The surface this binder covered on its target, an S100 protein from Archelosauria, was mostly one face of a helix near the N terminus, along with the following loop and a patch from a later helix. It mixed exposed leucines and phenylalanines with charged and small polar side chains. The binder was an 80-residue miniprotein with three helices.

Target sequence: MENLLDDNLLKYFTQYALMEGSTSALSIGGLKNLLQNQFAQYLKGAFSLDNIIKSLDKNNDGKVSFEEFLSIIKRVTGTGQ

Starting binder: PPPTKREVRRVFNQKARLAMEIKRYLKKVKSKRKKEEFKKELLEILDDLVEARTYREKRRVRRKLRRLLRRVKRVVKEEQ

Folding the sequences together gives this model.
Amino acid sequence: MENLLDDNLLKYFTQYALMEGSTSALSIGGLKNLLQNQFAQYLKGAFSLDNIIKSLDKNNDGKVSFEEFLSIIKRVTGTGQ
Amino acid sequence: PPPTKREVRRVFNQKARLAMEIKRYLKKVKSKRKKEEFKKELLEILDDLVEARTYREKRRVRRKLRRLLRRVKRVVKEEQ
Repeated sequence: MENLLDDNLLKYFTQYALMEGSTSALSIGGLKNLLQNQFAQYLKGAFSLDNIIKSLDKNNDGKVSFEEFLSIIKRVTGTGQ
Repeated sequence: PPPTKREVRRVFNQKARLAMEIKRYLKKVKSKRKKEEFKKELLEILDDLVEARTYREKRRVRRKLRRLLRRVKRVVKEEQ
């Protein structure tokens, strides 16, 4: 079952990155759209969209790698560490 | 026999690397028509990715990604 989540995450990341013309990373704005469209049910409390974006802005040049994206989703959904 | 966790993870990582590389080369394609055709094919392969249930089906998705990458690279070289 973890494989099905990972495959879906690869699909979503690639789709949203293609929509913005990015080569290998997803913009902060693209991540916001992805989370709102595909994972809205998990965006509450400590995992509000504002908190997620704020934590990313201090260490990123406006881009989110696939590995960072995986880490974020797995924390938000409670499926990973 | 079912695949090991290590084998499954390796195939996933290879698919992820292939998808990112396809995107990198796709940006280099000059022909707008070919670029859109390749984008459409990539999106179709991503649909196959999430629908694949067996390990054989998951490896077939990897093969489709490899073939697409080769085709995109060839077009980029031909346009140079």

All structures and binding effects described here were computed, and none was measured. Each round mutated the parent sequence, meaning the best design so far, and was judged against it.

Round 1 combined K15S+D47E. Both original residues formed salt bridges, binder K15 with target D7 and binder D47 with target K11. The pair was strongly disfavored by the calculation, which found no reliable binding mode. Serine cannot replace lysine's charge or reach, whereas glutamate stays acidic, so K15S was the likelier cause, though it was not tested alone.

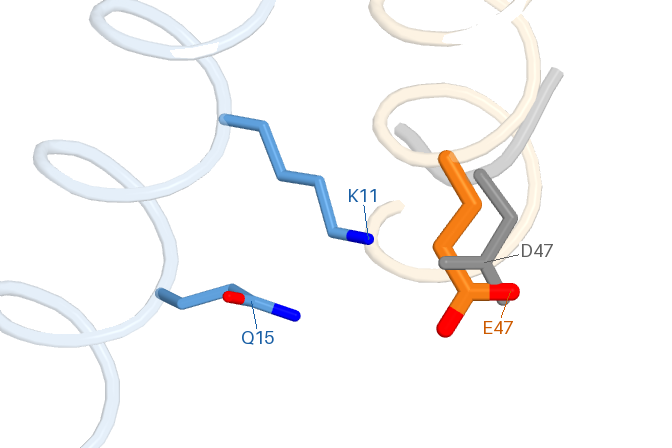
D47E laid onto the parent's pose near target K11 and Q15, with the old side chain gray, the new one orange and target residues blue. Each close-up shows one of several predicted models, with close polar atoms joined by dashes; the discussion ignores those that don't recur across predictions.

Round 2 tried K5R+V50P. Binder K5 had no lasting target contact, and V50, in the second helix, lay against target N8 and K11. The predicted effect was positive, and this became the parent sequence. R5 still made no regular contact and P50 kept valine's partners, while binder F12 gained target D7 and binder L49 gained target K11. Proline may have adjusted how the helix sat, but the two mutations were not separated.

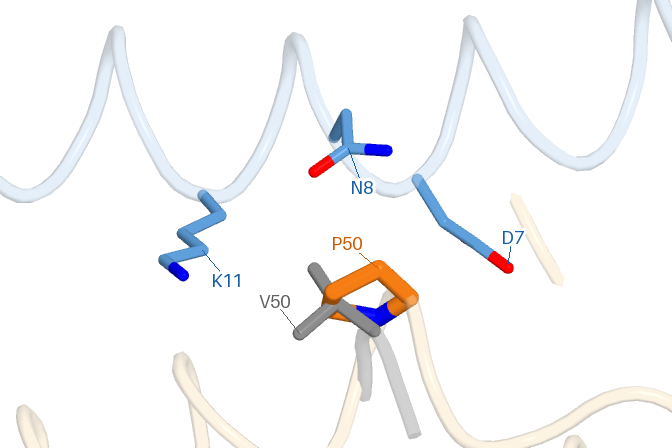
V50P beside target D7, N8 and K11.

In round 3, A19V+L26S changed two first-helix residues that only grazed target T14 and L18, respectively. The pair was predicted to be neutral and was not kept. V19 rested on target L10 and T14, S26 made no persistent contact, and binder V8 met target N3. A small gain may have offset a small loss, or neither mattered much.

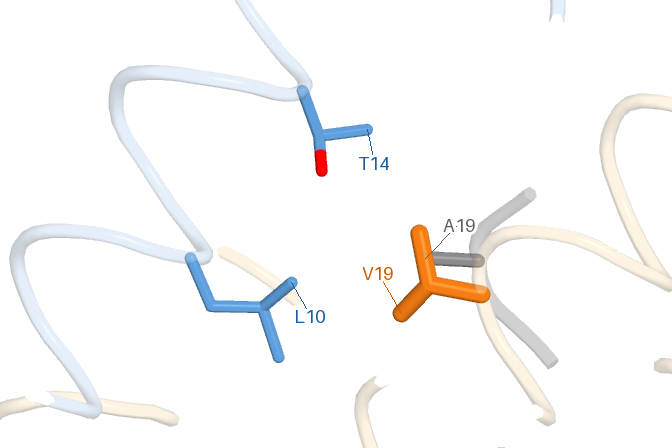
A19V with target L10 and T14.

Round 4 introduced R53F in a binder loop, where arginine leaned on target L4. It was predicted to diminish binding. Phenylalanine did not hold that contact, perhaps because a rigid ring could not follow the path of the long, flexible arginine.

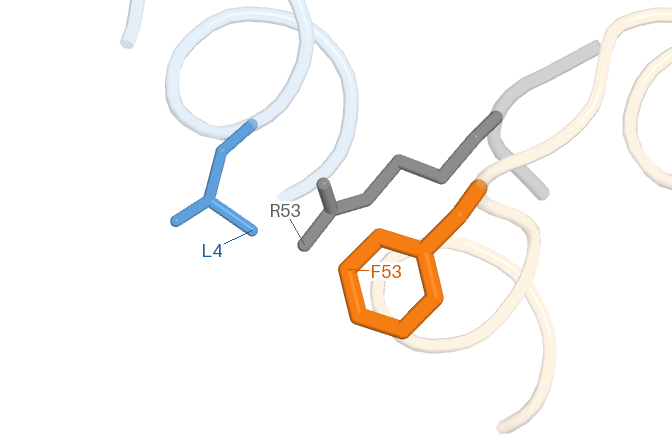
R53F near target L4.

Round 5 paired A16D+M20L in the first helix. Binder A16 sat against target L10 and F66, and M20 against target F13 and S24. The predicted effect was strongly negative, with no dependable placement of the binder. Burying a charge among hydrophobic side chains is costly, which made aspartate the main suspect, although leucine could have contributed.

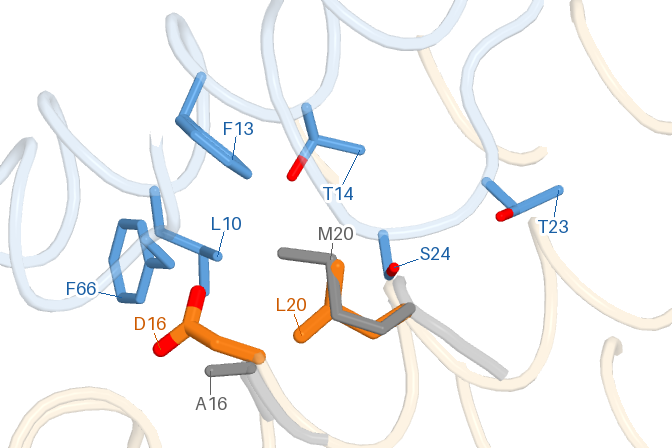
A16D+M20L laid onto the parent's pose among target L10, F13, S24 and F66.

Round 6 tested A16I+L49Y, replacing the same alanine and a second-helix leucine that touched target D7, L10 and K11. The calculation heavily disfavored the variant and could not settle on a complex. Both replacements were bulkier, so either may have crowded the region around target L10.

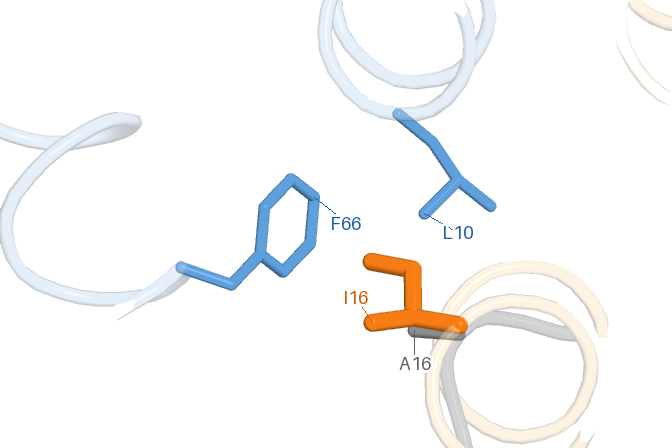
A16I laid onto the parent's pose beside target L10 and F66.

Round 7 brought R5H+R24S. Binder R5 had no stable partner on the target, and R24 just brushed target T23. The calculation showed no real preference, and the parent sequence stayed. Contacts were essentially unchanged, suggesting that neither arginine side chain contributed much.

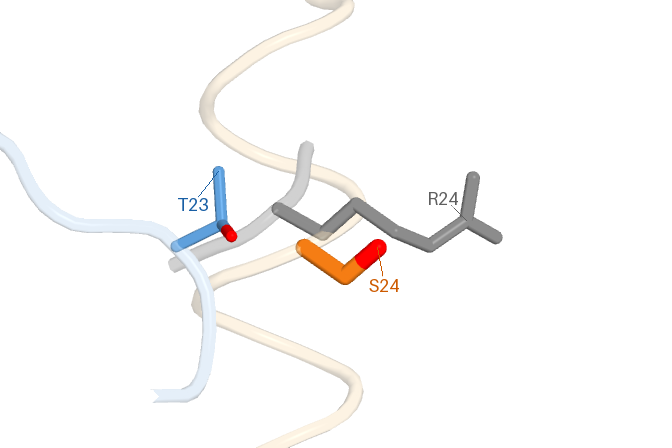
R24S next to target T23.

Round 8 made the single mutation K23L. This first-helix lysine lay across target T14, L18 and T23 and hydrogen-bonded to the backbone of the last. The change was predicted to boost binding and was carried into the new parent sequence. L23 nestled against target T14, L18 and S24. Binder M20 also reached target T14, binder L46 reached target Q15, and binder R24 formed a backbone-to-backbone hydrogen bond with target T23. Leucine probably supplied nonpolar packing without the cost of partly burying a charge.

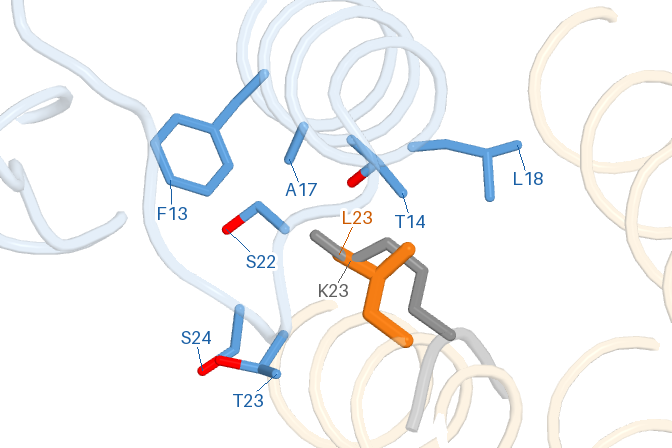
K23L among target T14, A17, L18, T23 and S24.

In round 9, F12H replaced a first-helix ring that contacted target D6, L10 and F66. The mutation was predicted to be deleterious. Histidine kept only target D6, so the smaller, more polar ring apparently could not cover the hydrophobic patch.

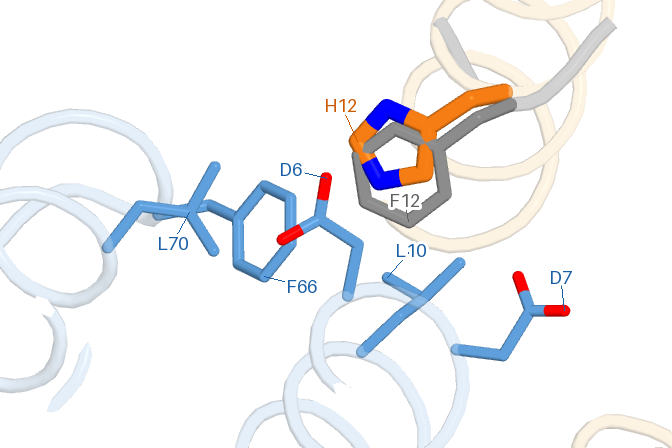
F12H with target D6, L10 and F66.

Round 10 tried L23S, exchanging the leucine that touched target T14, L18 and S24. The calculation disfavored it. Serine reached only target T23, and the three neighboring contacts gained in round 8 vanished. Removing lysine's charge was evidently not enough, and the site seemed to need nonpolar bulk too.

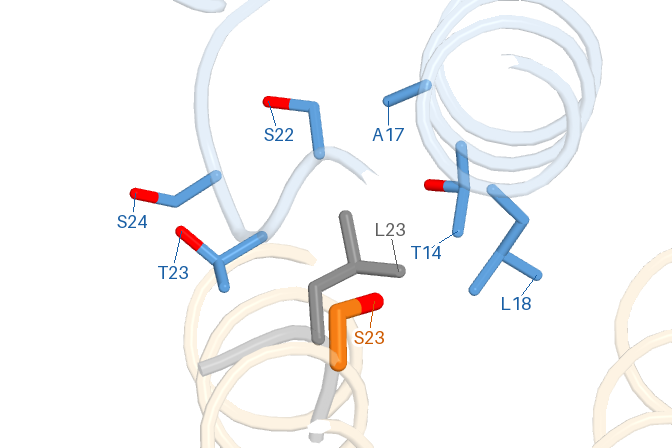
L23S near target T14, L18, T23 and S24.

Round 11 tested D47H at the second-helix aspartate that paired with target K11. The predicted effect was negligible, and the mutation was not adopted. H47 had no consistent target contact, and binder M20 lost target T14. The salt bridge therefore looked dispensable, adding to the suspicion that K15S drove the result of round 1.

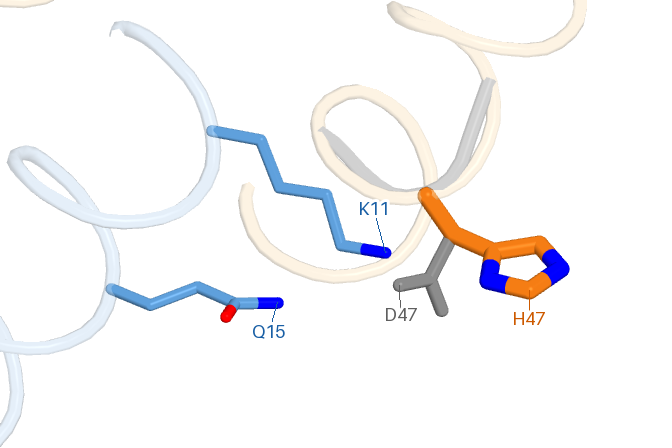
D47H facing target K11 and Q15.

Round 12 combined K15Y+K58Y. These lysines, from the binder's first and third helices, both formed salt bridges with target D7. The pair was predicted to diminish binding sharply, and no trustworthy arrangement emerged. Target D7 had lost both positive partners, though the bulk of two tyrosines may also have interfered.

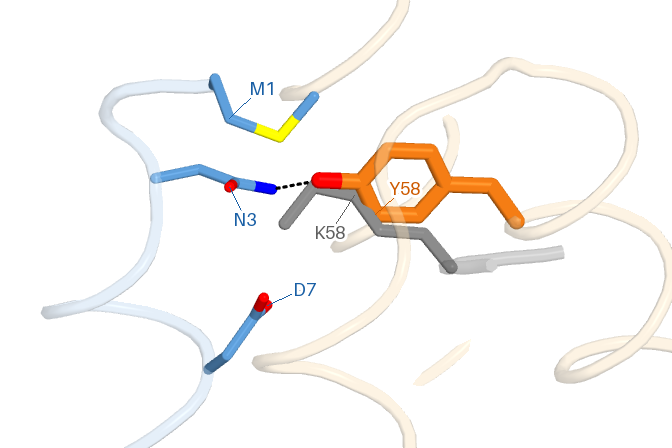
K58Y near target M1, N3 and D7.

Round 13 paired K15I+L42F, changing one lysine bridged to target D7 and a second-helix leucine resting on target L18. The predicted effect was negative. I15 only skimmed target L10, while F42 spanned target T14 and L18. Other contacts shifted, and the backbone hydrogen bond to target T23 disappeared. The missing salt bridge was a plausible cause, but the larger ring could have shared the blame.

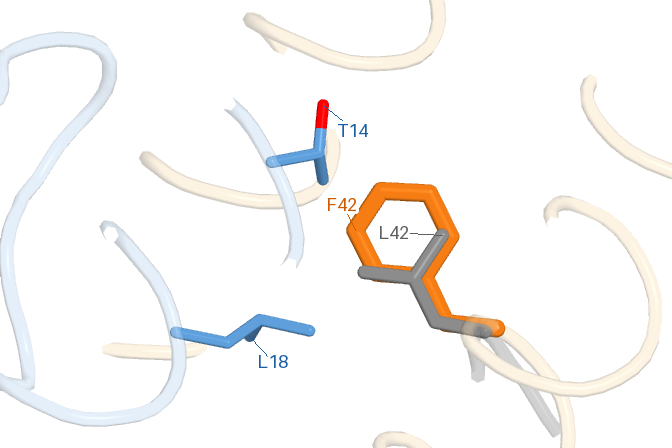
L42F against target T14 and L18.

Round 14 introduced K39Q+L46F in the second helix. Binder K39 lay on target L18, and L46 on target K11, T14 and Q15. This variant was disfavored by the calculation. Q39 hydrogen-bonded to target S22, and F46 traded target Q15 for L10. Binder L23 and L42 gained contacts, but binder M20 lost target T14, and binder R24 and K27 both lost target T23. The new contacts may have come at the expense of a better fit.

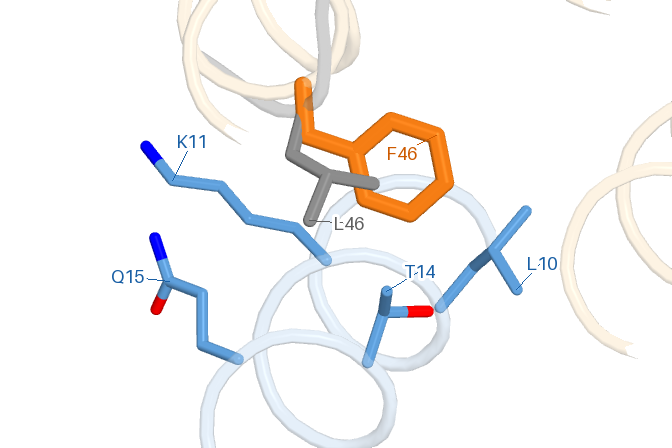
L46F among target L10, K11, T14 and Q15.

In round 15, M20I replaced the methionine touching target F13, T14 and S24. It was predicted to be neutral, leaving the parent sequence in place. Isoleucine kept target S24 and picked up F66 instead of the other two, suggesting some tolerance for a hydrophobic residue of similar size.

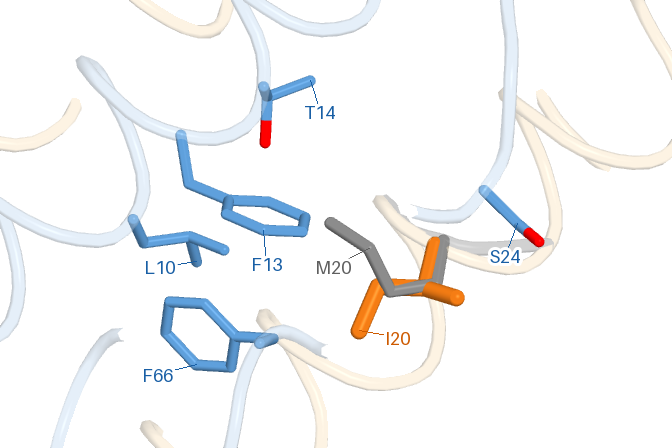
M20I with target F13, T14, S24 and F66.

Round 16 tried K15I+M20F, altering that methionine along with the first-helix lysine paired to target D7. The combination was predicted to be deleterious. F20 touched target L10, F13, S24 and F66, but I15 again scarcely reached target L10. Binder A16 lost target F66, binder L42 lost target L18, and the backbone hydrogen bond broke. Every variant lacking K15 had been disfavored, which pointed to its salt bridge, although each carried a second mutation.

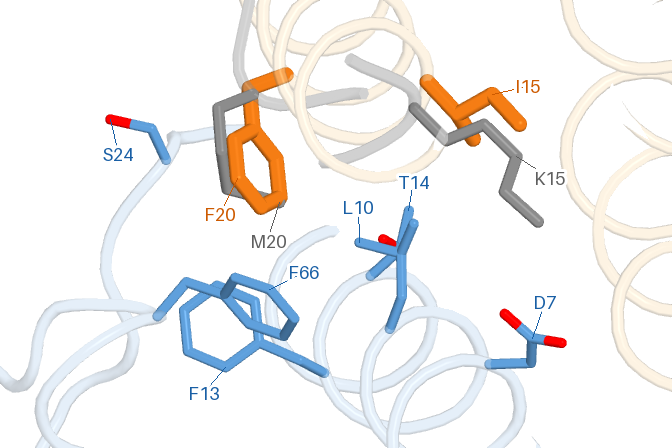
K15I+M20F around target D7, L10, F13, S24 and F66.

Round 17 combined L23H+L42V. Both leucines contacted target L18, and binder L23 also met target T14 and S24. The predicted effect was strongly negative. H23 touched target T14, L18 and T23 and hydrogen-bonded to the T14 backbone, while V42 hardly reached target T14 and L18. Binder M20 lost target T14, and binder R24 lost its backbone hydrogen bond. A polar ring and a shorter side chain together probably weakened the hydrophobic cover over target L18.

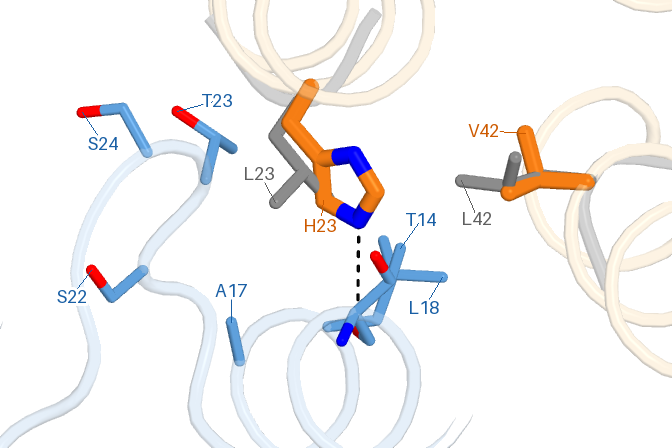
L23H+L42V near target T14, L18, T23 and S24.

The best design overall was the one from round 8, carrying K5R+V50P+K23L. The calculation strongly favored it over the starting binder and modelled its interface with confidence.

Final binder: PPPTRREVRRVFNQKARLAMEILRYLKKVKSKRKKEEFKKELLEILDDLPEARTYREKRRVRRKLRRLLRRVKRVVKEEQ

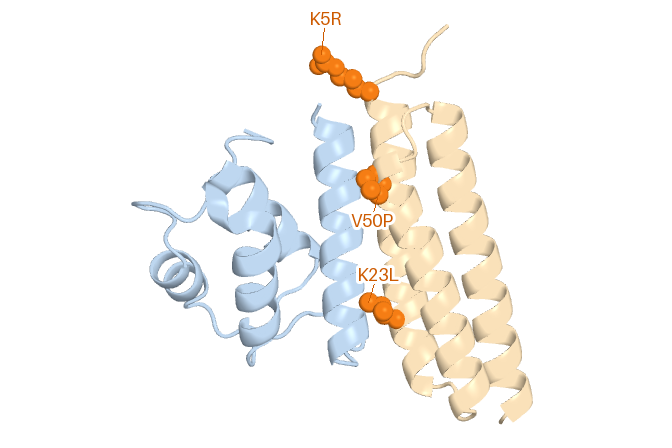
The final complex, with the target pale blue, the binder pale orange and side chains that differ from the start shown as orange spheres.

Against this target, the predictions favored two hydrophobic clusters supported by a charged anchor. At target L10 and F66, they preferred phenylalanine at binder position 12 and a small residue at 16, with methionine or isoleucine nearby at 20. Around target T14 and L18, they preferred leucine at binder position 23, backed by leucines at 42 and 46. Binder lysines 15 and 58 appeared worth keeping for target D7, as did L49 and P50 near target K11 and arginine at 53, whereas the salt bridge from binder position 47 seemed optional.

The predictions argued against polar residues at binder positions 12 and 23, charge or bulk at 16, and leaving target D7 without its lysines. Variants with new aromatic rings at binder positions 20, 42, 46 or 49 were also disfavored, even when they added contacts. Only the preferences at positions 12, 20, 23, 47 and 53 had support from single mutations, so the rest remained more tentative.